Client: What surface of the target does this binder cover? The target is a DUF402 domain-containing protein from Caldicellulosiruptor, and the design is an 83-residue minibinder.

Target: MKLIRKRFYPEEEIDISSDQIVYLNDTVLVTKWLPIKKREDIKWGASCIYFDKGIKISKVYGHDDRLIYTYCDIINTRKDEEKIITEDLLVDVVVYPDGSYRIMDIDELVMLRRENKISEEIVLDALHKLNFLLNDIYNGFELDKVEEFIEKKE

Starting design: MSITKEEQDEDLANMDELFNLLNEMVDENPSLAAEVHELMPELLKHMVRMFKGSEEGRREVARIRARIKELKEKYADEIAAAQ

Co-folded model of the target and the binder:
Amino acid sequence: MKLIRKRFYPEEEIDISSDQIVYLNDTVLVTKWLPIKKREDIKWGASCIYFDKGIKISKVYGHDDRLIYTYCDIINTRKDEEKIITEDLLVDVVVYPDGSYRIMDIDELVMLRRENKISEEIVLDALHKLNFLLNDIYNGFELDKVEEFIEKKE
Amino acid sequence: MSITKEEQDEDLANMDELFNLLNEMVDENPSLAAEVHELMPELLKHMVRMFKGSEEGRREVARIRARIKELKEKYADEIAAAQ
């Protein structure tokens, strides 16, 4: 299975097929990964990618194996039997261990829309998915199931 | 239901301003986070309506912006009173 991550800004495509697939079905992909570049703060992470919901939940762990934060990406997904491509829609939500969160990169979404580099449909899609994610976080964060998938595989 | 370029630019600027204000307020005073975050689902709903050309949606976004600025002023008054 080939795994590819795409971004609009900066425009890039990264092969992440070295990520360990922990679970995969028609609705979700769960992976464990190491940072592409060595980092002083991050040791490893794990992600749940919800294809139809358009949300990727990543739990990021430090060298003491404590959770640093939960990183939530708004995405589009294309998949077939040989590959899964996720495309970041710029907007992110960072959830901290104390339960607080921040919405990131709205300014990049705005800039790209003003420059006609992304369509209005992409902006609306990102806002719909963001609304779904924030409602989930407020109502107990049911999408945060990464650790349950990893523990069941042990 | 089309909108002009000027309307689109204004709507985008309002969205950018609102999210910056929300993050700033939550960073400065976590006790306001619940009030700010309770407005988010309604705000996003009306932003979608606004981008689709709804004047009611635009008025509701403006109403919520005014509420957020009111909360920001309340926070500033409380800090000043505490000194």

Consultant: Two binder helices lie across a hydrophobic patch, including the target's Ile103, Ile106, Val110, Leu124, Leu127 and Leu134, bordered by polar and charged residues. All structures and binding outcomes here are computed, not measured.

Client: Does Phe19Tyr, in the binder's first helix, weaken binding?

Consultant: Yes, sharply, the prediction says. Phe19 rests against the target's Ile103, Ile106 and Leu130, whereas the tyrosine variant finds no reliable placement. An added hydroxyl probably suits those greasy neighbours poorly.

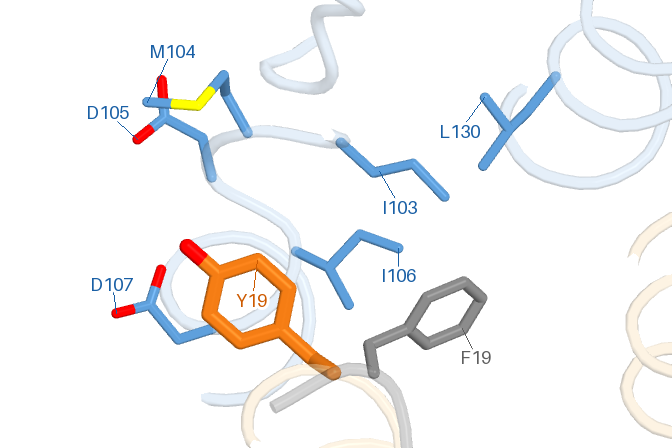
Phe19Tyr near the target's Ile103, Ile106 and Leu130, with the old side chain gray, the new orange and target residues blue. Here and below, any dashes link polar atoms that lie close in one sampled model; the text counts only contacts that most of the models share.

Client: Does Leu12Val, in the same helix, strengthen the binder's hold?

Consultant: No, predicted binding gets much weaker. Leu12 lies against the target's Val110 and Arg113; with valine, the binder's position becomes uncertain. The shorter side chain may not reach far enough.

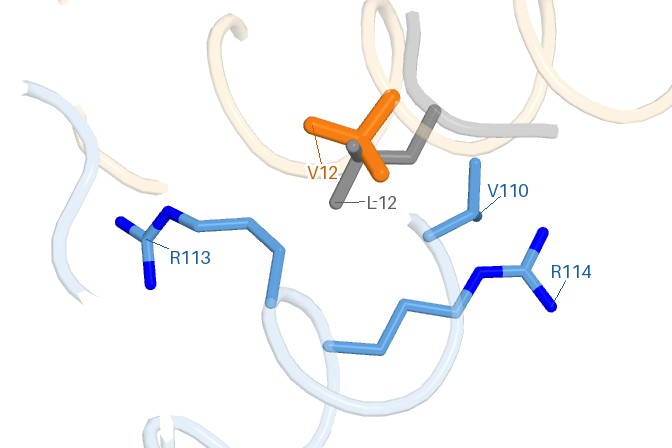
Leu12Val beside the target's Val110, Arg113 and Arg114.

Client: Up, down, or flat: binding after Asp27Lys?

Consultant: Down, as modelled. Asp27, late in the first helix, forms a salt bridge with the target's Arg102. The lysine variant has no dependable placement, plausibly because two positive charges would meet.

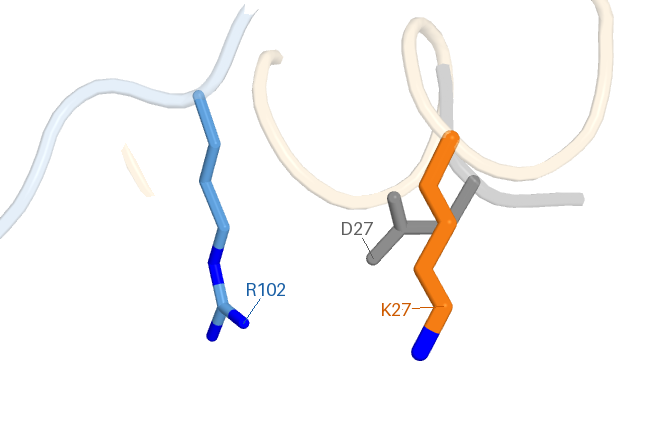
Asp27Lys beside the target's Arg102.

Client: With Gln8Leu, does the binder hold on any differently?

Consultant: Not really; predicted binding is similar. Gln8, early in the first helix, only grazes the target's Arg113 and Glu120, and leucine just brushes Arg113. The binder's Asn23 gains contact with the target's Arg102, but the starting sequence remains the working design.

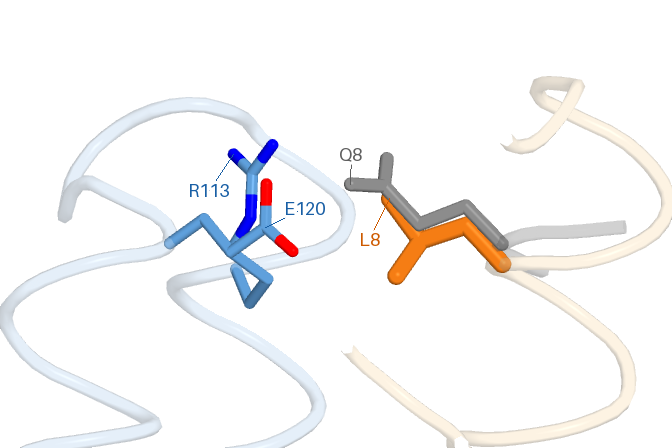
Gln8Leu near the target's Arg113 and Glu120.

Client: Could Pro41Leu, in the second helix, weaken the interaction?

Consultant: Unlikely; it is predicted to strengthen it greatly. Proline touches the target's Asn135, while leucine also reaches Leu134. Added hydrophobic contact and a more regular helix may both help.

Elsewhere, the binder's Asp9 meets the target's Arg114, and its Asp16 gains contact with Ile106 and a hydrogen bond to Asp107's backbone. The binder's Phe19 and Glu38 lose the target's Leu130 and Tyr138, respectively. This variant becomes the working design.

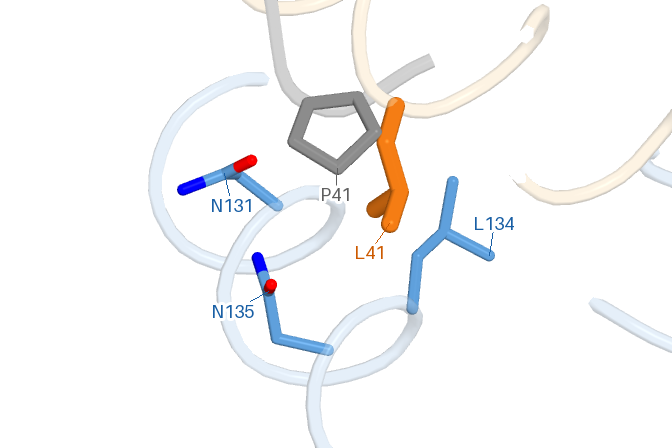
Pro41Leu beside the target's Asn131, Leu134 and Asn135.

Client: Does Glu10Lys, on that background, weaken binding?

Consultant: No, modelled binding looks unaffected. In the first helix, Glu10 pairs with the target's Arg114, while lysine makes no lasting contact. That salt bridge appears dispensable, though the binder's His37 and Leu44 also pick up the target's Leu134. Glu10 stays.

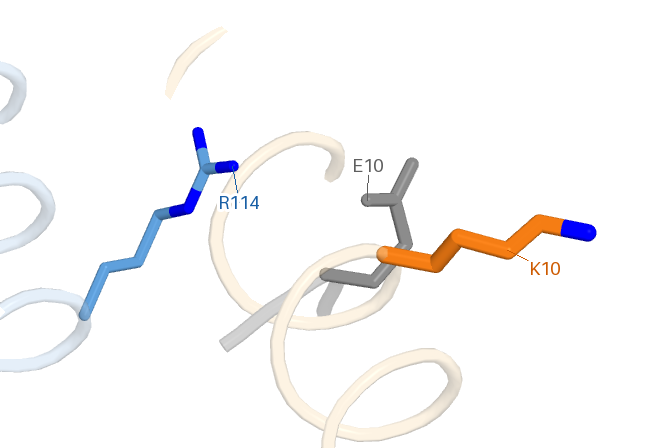
Glu10Lys beside the target's Arg114.

Client: Does Leu12Gly strengthen the hold?

Consultant: No, a large loss is predicted. In the working design, Leu12 nestles among the target's Leu109, Val110, Arg113 and Val123. Glycine leaves the binder without a convincing placement, presumably by emptying that site and perhaps loosening the helix.

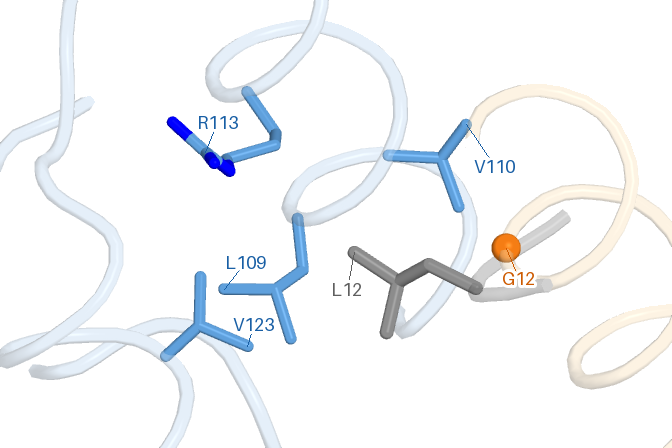
Leu12Gly laid onto the earlier design's pose, by the target's Leu109, Val110, Arg113 and Val123.

Client: Up, down, or flat after Leu12Ala?

Consultant: Far down, by prediction, again with no trustworthy placement. Alanine favors helices, so the missing bulk of leucine is a likelier cause than flexibility alone.

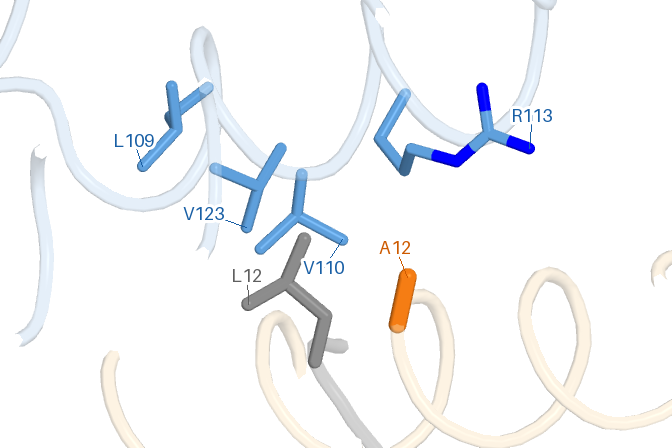
Leu12Ala beside the target's Leu109, Val110, Arg113 and Val123.

Client: If we swap in His37Leu, is the hold any different?

Consultant: Yes, it is expected to loosen greatly. His37, in the second helix, hydrogen-bonds to the target's Tyr101 and leans against both Tyr101 and Tyr138. The leucine variant cannot be placed reliably, suggesting that these tyrosines prefer a polar ring.

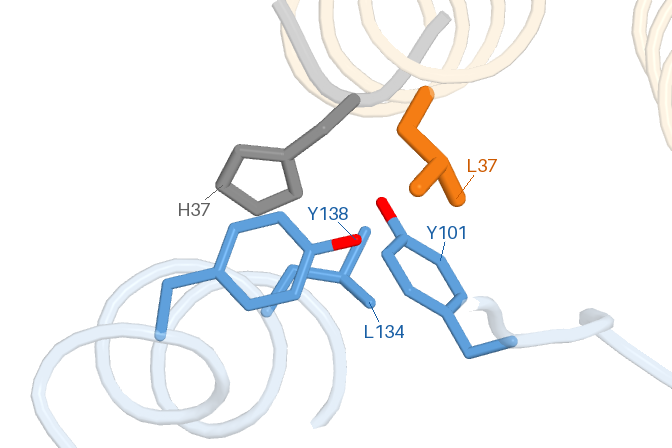
His37Leu laid onto the earlier design's pose, by the target's Tyr101, Leu134 and Tyr138.

Client: Could Lys5Arg weaken the interaction?

Consultant: Unlikely; it should stay similar in the model. At the start of the first helix, either residue hydrogen-bonds to the target's Asn116 and Arg113's backbone, lying against Arg113 despite their like charges. The chemistry hardly changes, and Lys5 stays.

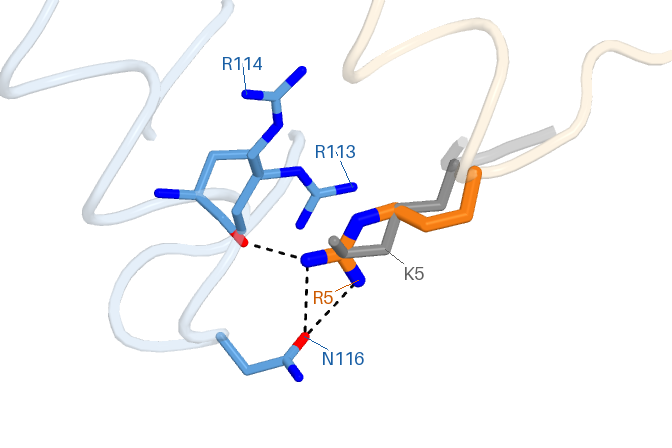
Lys5Arg beside the target's Arg113, Arg114 and Asn116.

Client: Does Leu12Val weaken binding now that Leu41 is present?

Consultant: Yes, the predicted drop is again large. Valine keeps the target's Val110 but loses Leu109, Arg113 and Val123, supporting the idea that reach matters. The binder's Leu44 also leaves the target's Leu127, while His37 gains the target's Leu134.

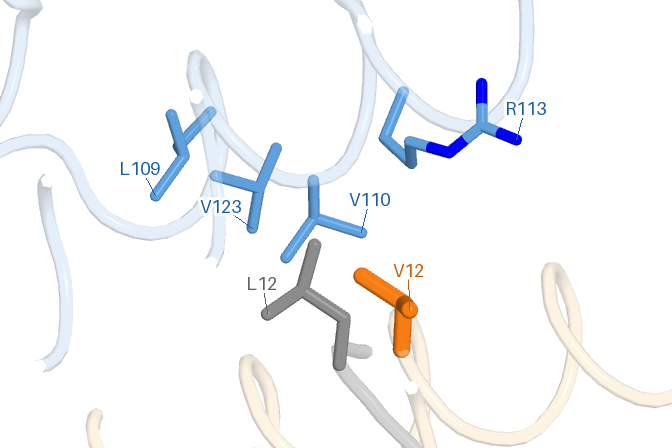
Leu12Val beside the target's Leu109, Val110, Arg113 and Val123.

Client: Does Asn23Thr strengthen the hold?

Consultant: No, computed binding gets far weaker. Asn23, in the first helix, touches the target's Arg102 and hydrogen-bonds to Ile103's backbone. Threonine contacts the target's Tyr101 instead, and the binder's Leu44 loses the target's Leu127. The amide's backbone bond probably helps keep the helices aligned on the target.

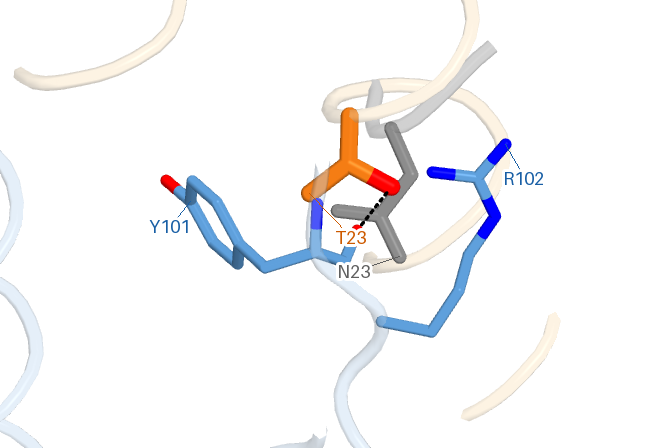
Asn23Thr near the target's Tyr101 and Arg102, with the old binder laid onto the new pose.

Client: Up, down, or flat after Asp27Tyr?

Consultant: Flat, as predicted. The salt bridge with the target's Arg102 gives way to a glancing contact. That suggests the earlier lysine suffered more from its positive charge than from losing the bridge, although the backgrounds differ. Asp27 stays.

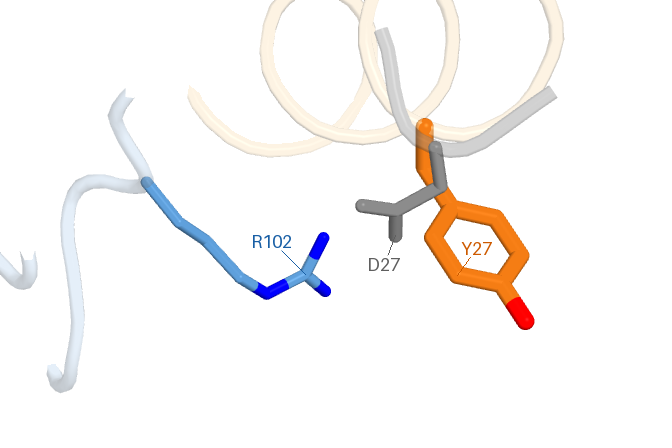
Asp27Tyr beside the target's Arg102.

Client: With Leu12Arg, does the binder hold on differently?

Consultant: Yes, it is predicted to lose much of its hold, and no clear placement emerges. Arginine has length, but would bring charge among the target's Leu109, Val110 and Val123, next to positive Arg113. The site seems to need hydrophobicity as well as reach.

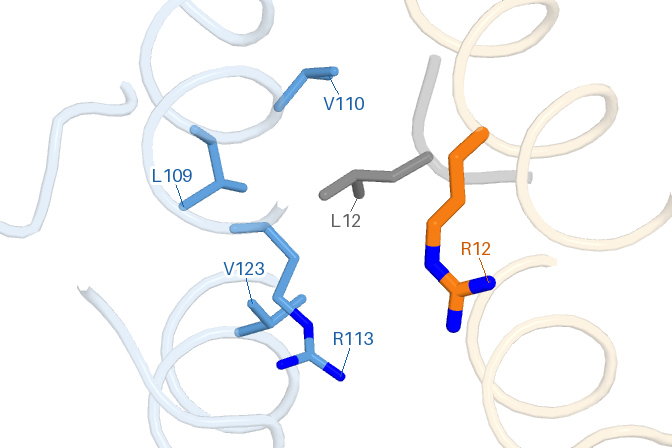
Leu12Arg laid onto the earlier design's pose, by the target's Leu109, Val110, Arg113 and Val123.

Client: Could Met40Gln weaken the interaction?

Consultant: Yes, the model says it likely does. Met40, in the second helix, lies against the target's Tyr101 and Ile103. Glutamine keeps Ile103 and hydrogen-bonds to Tyr101, but the binder's His37 loses its own bond there. The binder's Glu38 and Leu41 gain contacts with the target's Tyr138, yet apparently these cannot offset the poorer hydrophobic fit.

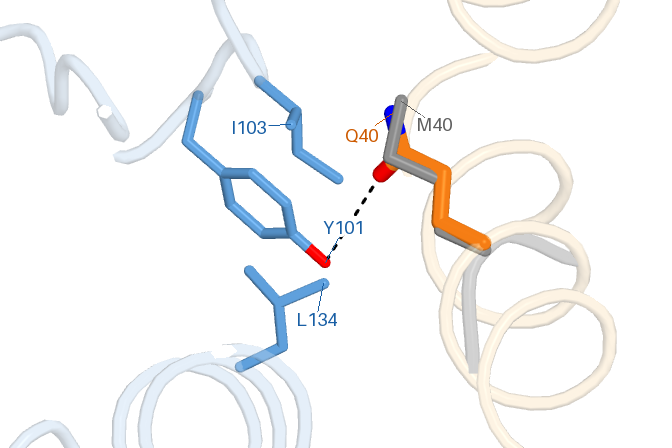
Met40Gln beside the target's Tyr101, Ile103 and Leu134.

Client: Does Val48Ala weaken binding?

Consultant: No, predicted binding looks unaffected. Val48, further along the second helix, touches the target's Leu127; alanine only skims Leu124 and Leu127. The binder's Leu44 also loses Leu127, while it and His37 gain the target's Leu134. Valine may contribute little, or those shifts may compensate. Val48 stays.

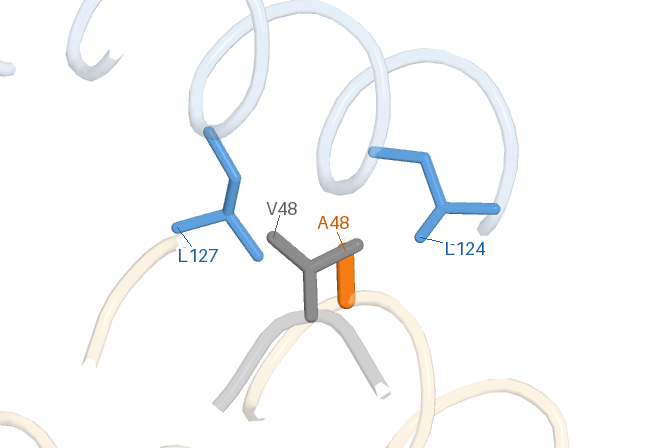
Val48Ala near the target's Leu124 and Leu127.

Client: Does Val48Ile strengthen the hold?

Consultant: Yes, it strengthens predicted binding. Isoleucine keeps the target's Leu127 and extends to His128. Its extra carbon plausibly fills space that valine and alanine leave open. This becomes the working design.

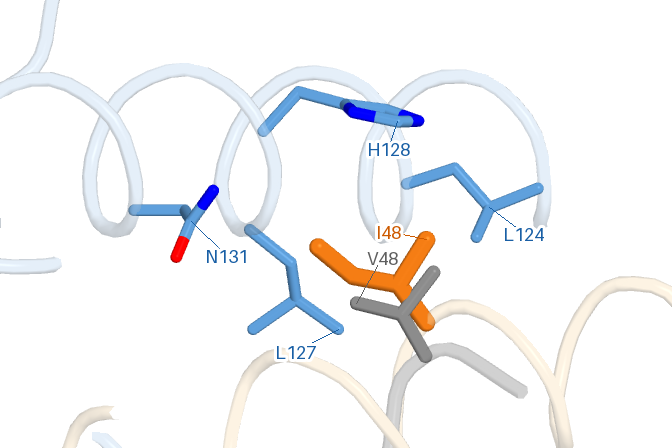
Val48Ile beside the target's Leu124, Leu127, His128 and Asn131.

Client: Which design comes out best overall?

Consultant: The one carrying Pro41Leu+Val48Ile, with a confidently modelled interface and predicted binding far better than at the start.

Final design: MSITKEEQDEDLANMDELFNLLNEMVDENPSLAAEVHELMLELLKHMIRMFKGSEEGRREVARIRARIKELKEKYADEIAAAQ

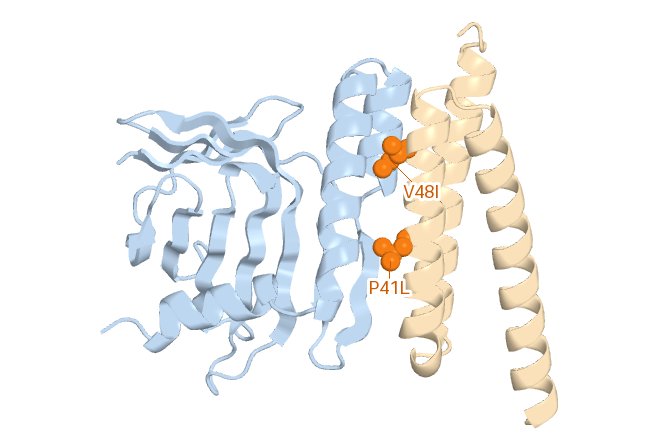
The final complex, with the target pale blue, the binder pale orange and the side chains at Pro41Leu and Val48Ile as orange spheres.

Client: So what does this target want from a binder?

Consultant: The predictions favor well-fitted hydrophobic side chains: the binder's Leu12 against the target's Val110 and Arg113, Phe19 against Ile103 and Ile106, Met40 against Tyr101 and Ile103, Leu41 against Leu134, and Ile48 against Leu127 and His128. The binder's Met15, Leu44 and Phe51 also cover the patch, though no trial varies them.

They also favor specific polar partners, with the binder's Asn23 bonding to the backbone of the target's Ile103, and its His37 to the target's Tyr101. Binder positions 5, 8 and 10 tolerate the swaps tried, and neither the Glu10 nor the Asp27 salt bridge looks essential.

The predictions count against a smaller or charged residue at binder position 12, added polarity at 19 or 40, threonine at 23, leucine at 37, proline at 41, and a positive charge at 27, facing the target's Arg102.